Researcher: The target is a desulfoferrodoxin ferrous iron-binding domain-containing protein from Candidatus Portnoybacteria, or possibly one domain of it.

Its sequence is: MLISFPENPEKLTAFEKMHIPAVWLLGSQIKVTVGEKPHLMMPNHFIEWIELYDGEECLARVELRPQQKAEFIVDIGGRVGYFKARALCSQHGLWQSGWR

The starting nanobody is: QVQLVESGGGLVQAGGSLRLSCAVSGRLSSSYSVGWFRQAPGKEREFVATIRWSSGITLYADSVKGRFTISRDTAKNMVFLQMNSLKIEDTALYYCAVNDLSSGPLITSANYYDYWGQGTQVTVSS

A model of the two together, with the target as the first chain:
Amino acid sequence: MLISFPENPEKLTAFEKMHIPAVWLLGSQIKVTVGEKPHLMMPNHFIEWIELYDGEECLARVELRPQQKAEFIVDIGGRVGYFKARALCSQHGLWQSGWR
Amino acid sequence: QVQLVESGGGLVQAGGSLRLSCAVSGRLSSSYSVGWFRQAPGKEREFVATIRWSSGITLYADSVKGRFTISRDTAKNMVFLQMNSLKIEDTALYYCAVNDLSSGPLITSANYYDYWGQGTQVTVSS
């Protein structure tokens, strides 16, 4: 399965804004949303799962059902890392954020 | 062999607090996580909260965020669920469970948890 990346990381299209996970560093917490613009969560078209990584280490995997919001928060305490997220759309494949 | 023993369940009035404990014993990887799940009669088992043993990072279900706190005591091999501002809909059989995968992510799906306790009943009255 191919991973999709933005064509221009500094100017995302509307389609990219709904699929590329957004990673927010909020003190002791990391919030992940898919995407910066909310993705549909309908039975035939939804985000199936979101993963959060620190480097190569998977910190969390959230499996979703239709009509759930495509987001979550992890409390990381004082952990310092290099974070990215991946999300699988049921119709548009696998998307990955940049590093944070 | 991994064994999990829950305790601390009981009857509590709405708005009250209760603290659940889970004693974890046996051989586990360094990257395991402990989750709390609950099941009300006639409903599917649902995720409540999970903590990675090594690092203490946590993840909560939206329905309990801000009210419940998962924590660990590494010296006692114990995991706790502090439940505050309890509601009638929190009434359920509460299970602790272990996900002992080598990568050790916090996972919300019960299907990824290898070992389960017997459960402790929490009943919230009006």
């Amino acid at each position: 399965m191919l991973i999709s990346f933005p064509e221009n990381p500094e100017k995302l299209t509307a389609f990219e804004k709904m699929h590329i996970p957004a990673v927010w560093l909020l003190g002791s917490q990391i919030k992940v949303t898919v995407g910066e613009k909310p993705h549909l969560m309908m039975p035939n078209h939804f985000i199936e799962w979101i993963e959060l990584y620190d480097g190569e280490e998977c910190l969390a995997r959230v499996e979703l059902r239709p009509q759930q919001k495509a987001e979550f928060i992890v409390d990381i305490g004082g952990r310092v890392g290099y974070f990215k997220a991946r999300a699988l759309c049921s119709q548009h494949g696998l998307w990955q954020s940049g590093w944070r | 062999q991994v064994q999990l023993v829950e305790s601390g369940g009981g009857l509590v009035q709405a708005g009250g607090s209760l603290r659940l404990s889970c004693a974890v014993s046996g051989r586990l990887s360094s990257s395991y996580s402990v989750g709390w799940f609950r099941q009300a009669p006639g409903k599917e088992r649902e995720f409540v909260a999970t903590i990675r043993w090594s690092s203490g990072i946590t993840l909560y279900a939206d329905s309990v965020k801000g009210r419940f706190t998962i924590s660990r005591d590494t010296a006692k091999n114990m995991v706790f669920l502090q439940m505050n501002s309890l509601k009638i809909e929190d009434t359920a059989l509460y299970y602790c469970a272990v996900n002992d995968l080598s990568s050790g992510p916090l996972i919300t799906s019960a299907n990824y948890y290898d070992y389960w306790g017997q459960g402790t009943q929490v009943t919230v009255s009006s």

Where do they meet?

Modeller: Mainly along two target strands, Glu57 to Glu63 and Glu71 to Asp75. The binder's CDR3 loop makes backbone hydrogen bonds with the first, and CDR2 pairs with the second. Numbering is sequential along each chain, with no antibody scheme. All structures and binding effects here are computed rather than measured.

Researcher: With Pro105Asn in CDR3, would the binder hold the target more firmly?

Modeller: No, less firmly, by prediction. Pro105 rests against target Cys58 and Ala60, whereas the asparagine variant cannot be placed reliably. A polar amide may suit that nonpolar patch poorly. The starting design remains the parent, the best so far on which each round builds.

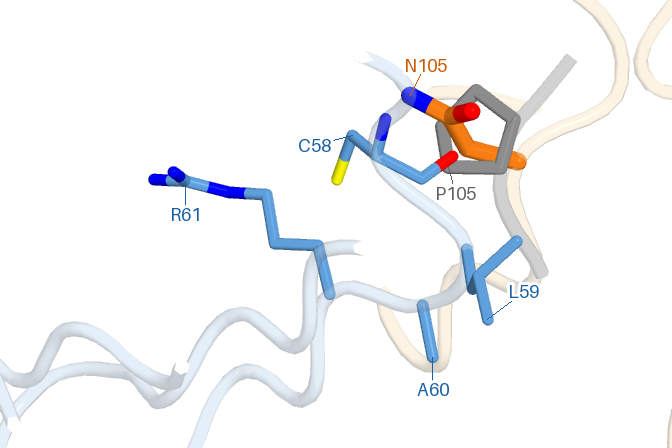
Pro105Asn beside target Cys58 and Ala60, with the old side chain gray, the new one orange and target residues blue. Throughout, dashed lines are the polar contacts of just the one model drawn; the text goes by what most predictions agree on, which may be fewer bonds.

Researcher: I'm curious whether Leu106Asn, next door, leaves the target bound more firmly.

Modeller: No, predicted binding is weaker, so leucine stays. Leu106 lies against target Ala60 and pairs its backbone with target Leu59 and Arg61. With asparagine, no dependable arrangement emerges. Leucine may help seat this stretch of backbone against the strand.

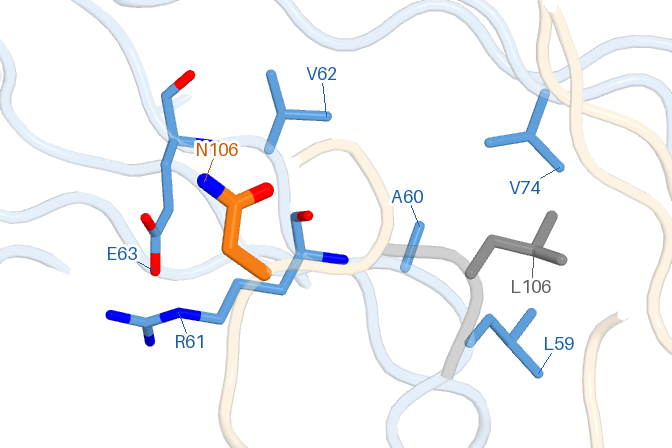
Leu106Asn overlaid on the parent's pose, near target Leu59, Ala60 and Arg61.

Researcher: Does Ser103Gly, also in CDR3, make this a weaker binder?

Modeller: It is predicted to be stronger, in fact, and is carried forward. Ser103 only grazes target Cys58, and glycine makes no lasting contact, so the contacts don't explain the gain. Glycine might let the loop bend more comfortably.

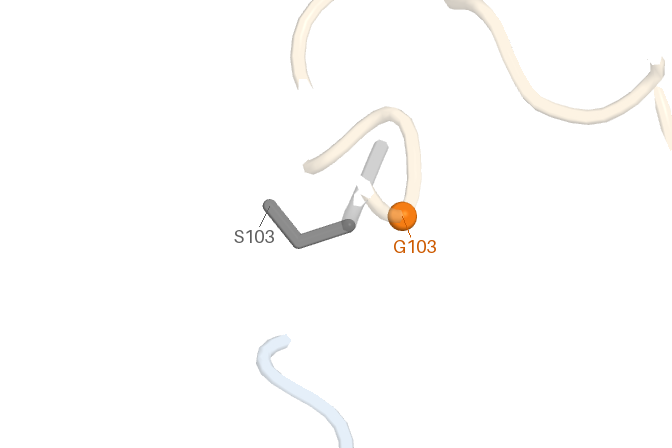
Ser103Gly, with no target residue near enough to be drawn.

Researcher: What is your estimate for Pro105Val with Ile107Lys: do they strengthen, weaken or preserve binding?

Modeller: They strengthen it greatly, by this prediction, and both join the parent. In CDR3, Pro105 now touches only target Cys58, while valine reaches Ala60 too. Ile107 merely brushes target Arg61, whereas lysine lies against it despite their shared positive charge. Fuller packing could explain the gain, but neither substitution can be credited alone.

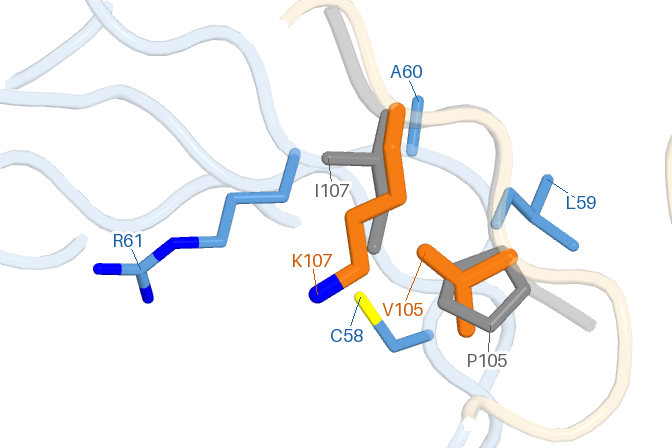
Pro105Val and Ile107Lys beside target Cys58, Ala60 and Arg61.

Researcher: Would Thr108Asn give the binder a firmer hold?

Modeller: Yes, a firmer one in the model, and it is kept. Both CDR3 residues touch target Val62 and hydrogen-bond to the Glu63 backbone. Asparagine gives up a backbone bond with target Arg61 but adds packing against Glu63. Elsewhere, binder Leu59 reaches target Val62, binder Ser109 loses its packing against target Glu63, and like-charge approaches by binder Asp62 and Lys107 disappear. The benefit may come from this wider resettling.

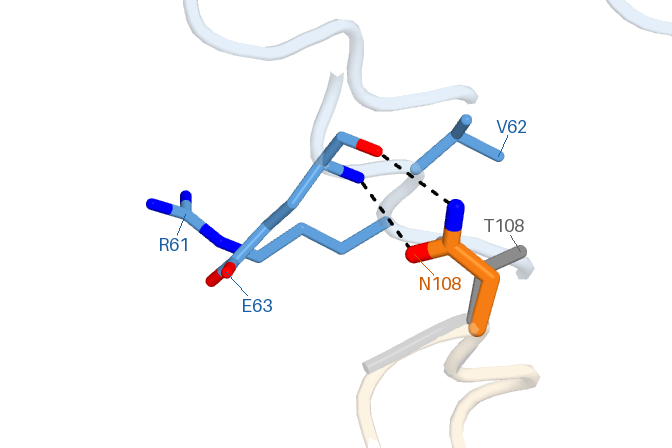
Thr108Asn beside target Arg61, Val62 and Glu63.

Researcher: Does Asn111Arg leave the target bound more firmly than the parent does?

Modeller: No, about as firmly, by prediction, so the parent stands. Asn111 in CDR3 has no stable contact, while arginine forms a salt bridge with target Glu63. Binder Tyr112 loses its hydrogen bond to target Arg61, however, which may cancel the benefit.

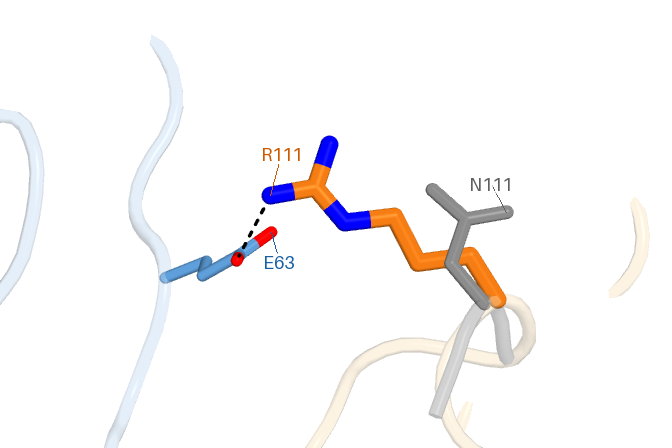
Asn111Arg beside target Glu63.

Researcher: I wonder whether combining Ser33Ala, Thr58Phe, Leu59Met and Asn111Arg makes a weaker binder.

Modeller: A stronger one is predicted, and all four are carried forward. In CDR2, Phe58 keeps threonine's backbone bond with target Asp75 and also leans against that residue. Met59 keeps leucine's contact with target Val62 but trades Phe72 for Val74. Binder Arg111 bridges to target Glu63, though near the positive Arg61, and binder Arg52 gains a bond to the target's Cys58 backbone. Position 33 in CDR1 makes no persistent contact either way. Since Asn111Arg alone changes little, the CDR2 packing plausibly helps, but this round doesn't isolate it.

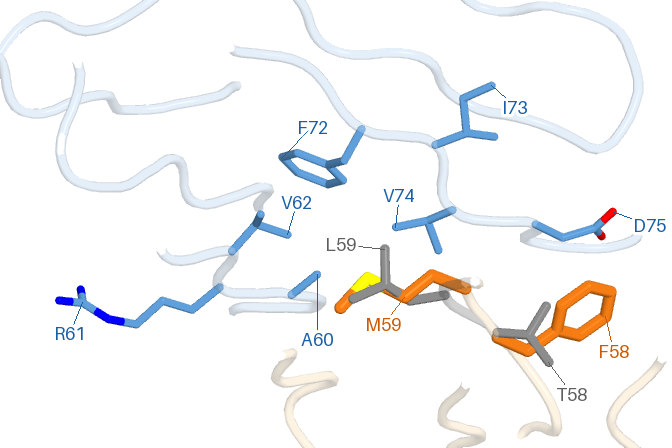
Leu59Met and Thr58Phe near target Val62, Phe72, Val74 and Asp75.

Researcher: Does Ser55Trp in CDR2 strengthen, weaken or preserve binding?

Modeller: It roughly preserves predicted binding and isn't adopted. Serine hardly reaches target Arg79, while tryptophan spreads over target Glu57, Leu59 and Arg79. Binder Arg52 loses both its bond to target Cys58 and its like-charge approach to Arg79. Covering more surface brings no evident net gain here.

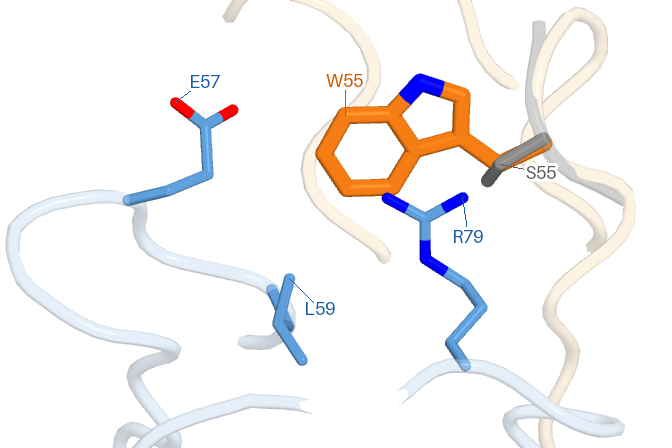
Ser55Trp beside target Glu57, Leu59 and Arg79.

Researcher: With Met59Asn, would the binder hold on more firmly?

Modeller: No, far less firmly in the prediction, so methionine stays. Its packing against target Val62 and Val74 gives way to a hydrogen bond with the Ile73 backbone, and binder Lys107 comes near the like-charged target Arg61. The new bond probably cannot repay the lost hydrophobic contact.

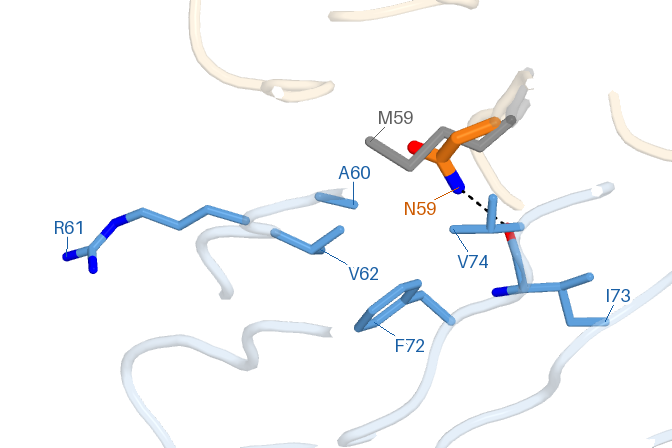
Met59Asn near target Val62, Ile73 and Val74.

Researcher: I'm curious whether Leu106Tyr, Asn108Phe, Ser109Glu and Tyr112Gln together leave the target more firmly bound.

Modeller: No, modelled binding is far weaker, and none is kept. In the parent, these CDR3 positions run along the target strand from Leu59 to Glu63, with binder Tyr112 hydrogen-bonding to target Arg61 and Glu63. The variant has no trustworthy placement, and this round cannot apportion the blame.

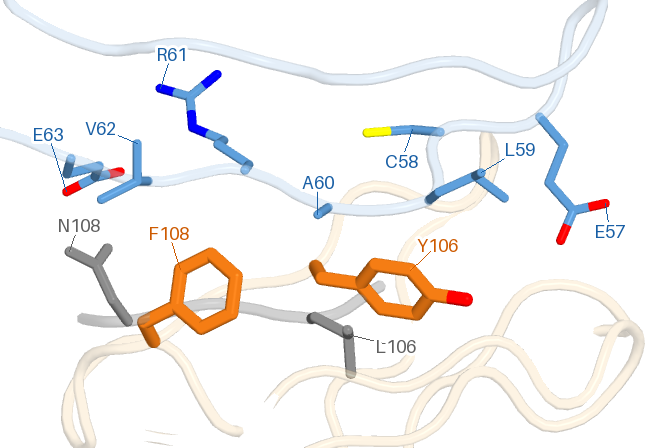
Leu106Tyr and Asn108Phe along target Glu57 to Glu63.

Researcher: Does Leu106Tyr alone make a weaker binder?

Modeller: Yes, a far weaker one by prediction, so the parent is unchanged. Leucine's fit against target Ala60 and its backbone pairing give way to an uncertain docking. The aromatic ring may be too bulky or its hydroxyl too polar. This substitution could suffice to explain the previous round, though that doesn't clear the others.

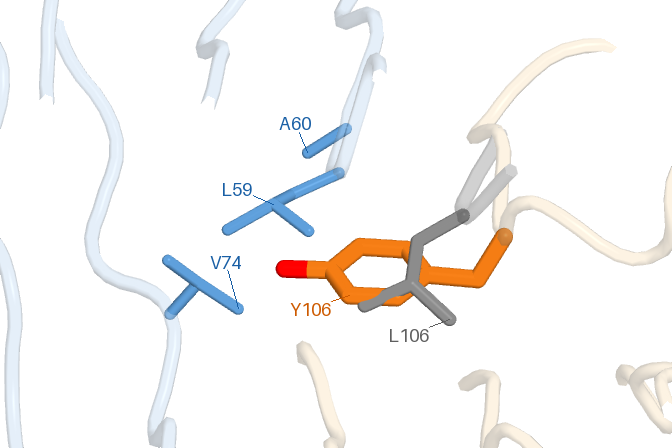
Leu106Tyr near target Leu59, Ala60 and Val74.

Researcher: How do you estimate Arg52Lys, Ile57Val, Asn108Leu and Ser109Asp together affect binding?

Modeller: They weaken it greatly, as computed, and are dropped. Lys52 keeps only the salt bridge to target Glu57. Shortening Ile57 in CDR2 loses target Leu59 and Val74, leaving Ile76. Leu108 lacks asparagine's bond to the target's Glu63 backbone, and Asp109 puts a negative charge beside that glutamate, which serine only skims. Among other shifts, binder Glu44 loses its salt bridge with target Arg65. Several of these could contribute.

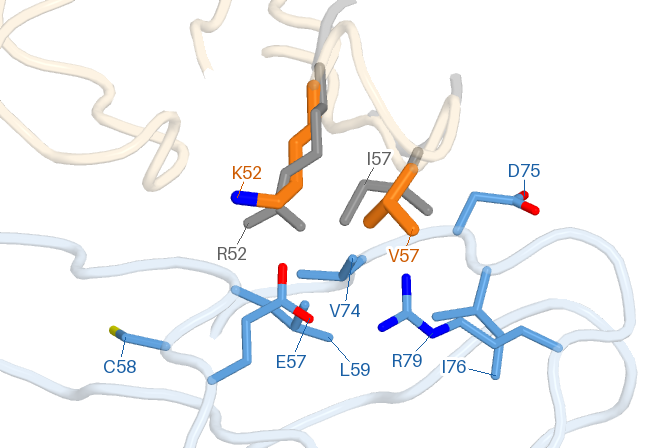
Ile57Val and Arg52Lys near target Glu57, Leu59, Val74 and Ile76.

Researcher: Would Phe58Thr, Asn99Asp, Val105Ser and Asn108Ser give a firmer hold?

Modeller: No, a much looser one is predicted, so the parent stays. Thr58 retains the backbone pairing with target Asp75 but replaces packing with a hydrogen bond. Ser105 touches target Cys58 and Leu59 instead of Cys58 and Ala60. Ser108 adds a backbone bond with target Arg61, while position 99 in CDR3 has no steady contact before or after. Binder Arg52 loses its bond to target Cys58. Giving up nonpolar side chains may outweigh the new hydrogen bonds, but the causes aren't separated.

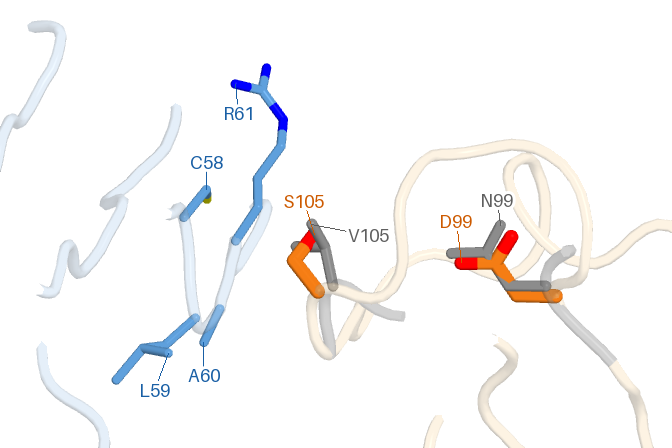
Val105Ser and Asn99Asp, with target Cys58 to Arg61.

Researcher: Does Arg52Lys by itself leave the target bound more firmly?

Modeller: No, about as firmly in the model, and arginine stays. Lysine keeps this CDR2 position's salt bridge with target Glu57, shedding both the bond to target Cys58 and the like-charge approach to Arg79. Those changes may balance, which suggests that the earlier combination's loss involves its other substitutions.

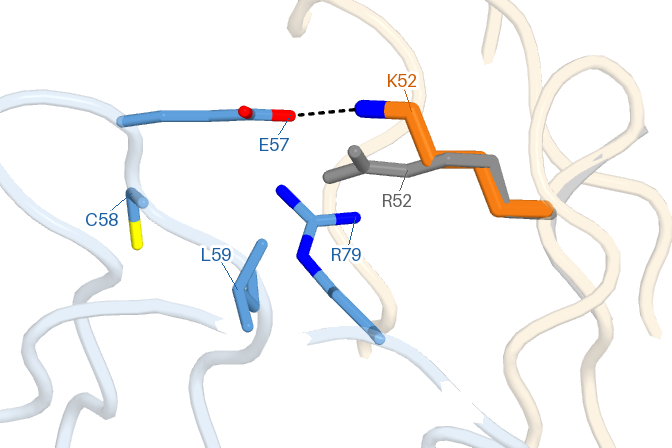
Arg52Lys beside target Glu57, Cys58 and Arg79.

Researcher: I wonder whether Leu106Asp makes the binder weaker.

Modeller: Yes, far weaker by prediction, and it is discarded. Where leucine sits against target Ala60 and pairs with the strand, aspartate yields no convincing bound arrangement. Burying a charge there is probably costly. Together with asparagine and tyrosine, it points to a need for both hydrophobicity and suitable shape.

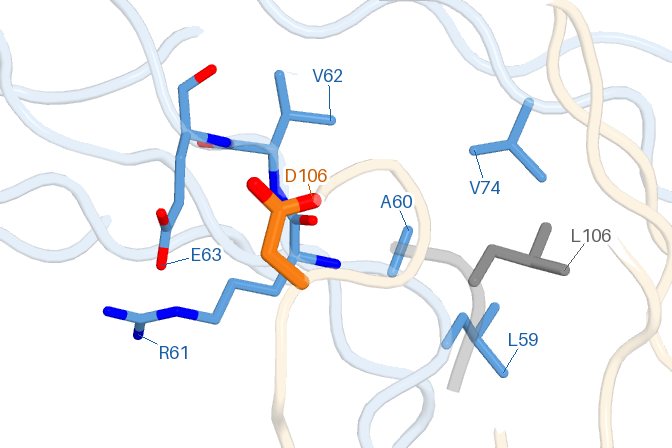
Leu106Asp overlaid on the parent's pose, near target Leu59, Ala60 and Arg61.

Researcher: Does Arg52Lys with Asn108Gln strengthen, weaken or preserve binding?

Modeller: The pair weakens predicted binding and isn't kept. Lys52 again retains just its salt bridge. Gln108 still touches target Val62 but lacks the bond to the Glu63 backbone. Because Arg52Lys alone is about neutral, glutamine is the likelier cause, perhaps because its extra length misplaces the amide.

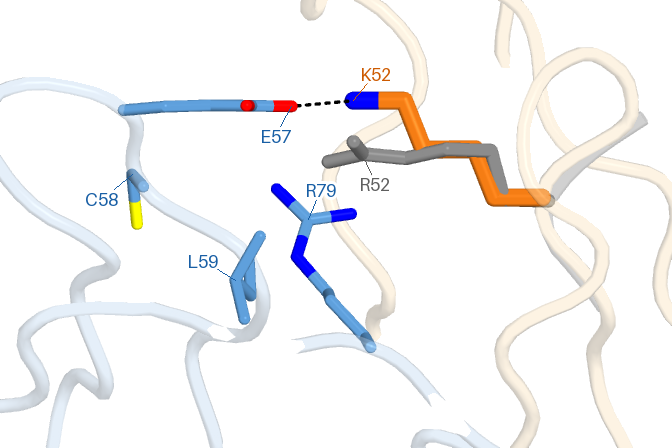
Arg52Lys near target Glu57, Cys58, Leu59 and Arg79.

Researcher: Which design comes out best overall?

Modeller: The one from round seven, carrying Ser33Ala, Thr58Phe, Leu59Met, Ser103Gly, Pro105Val, Ile107Lys, Thr108Asn and Asn111Arg. It is predicted to bind far better than the start, with a confidently modelled interface.

Its sequence is: QVQLVESGGGLVQAGGSLRLSCAVSGRLSSSYAVGWFRQAPGKEREFVATIRWSSGIFMYADSVKGRFTISRDTAKNMVFLQMNSLKIEDTALYYCAVNDLSGGVLKNSARYYDYWGQGTQVTVSS

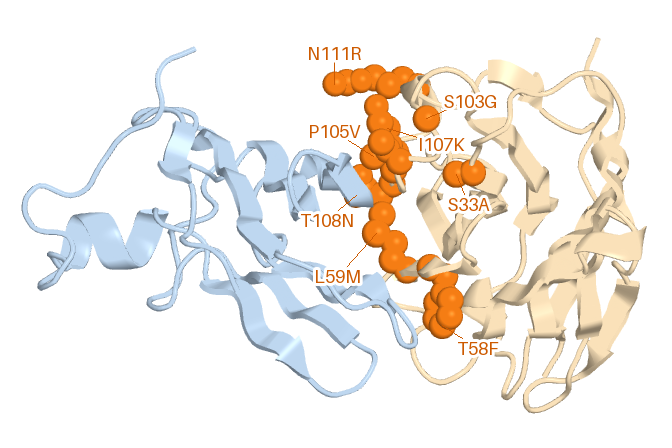
The whole final complex, with the target pale blue, the binder pale orange and side chains that differ from the start as orange spheres.

Researcher: What does this target want from a binder?

Modeller: The predictions favor backbone pairing with both strands, supported by nonpolar side chains. In CDR3, that means leucine at 106, glycine at 103 and asparagine at 108, reaching the target's Glu63 backbone. Binder Val105 and Lys107 are favored as a pair, and Tyr112 supplies hydrogen bonds to target Arg61 and Glu63.

In CDR2, they favor a hydrophobic residue such as methionine at 59, over target Val62 and Val74. Binder Ile57 and Phe58 extend the packing, though their support comes only from combined substitutions. Either arginine or lysine at 52 serves target Glu57.

They disfavor polar, charged or bulky aromatic replacements at binder position 106, asparagine at 59 or 105, and possibly an acid beside target Glu63. An added hydrogen bond or salt bridge is no guarantee of better predicted binding, especially when it costs hydrophobic packing.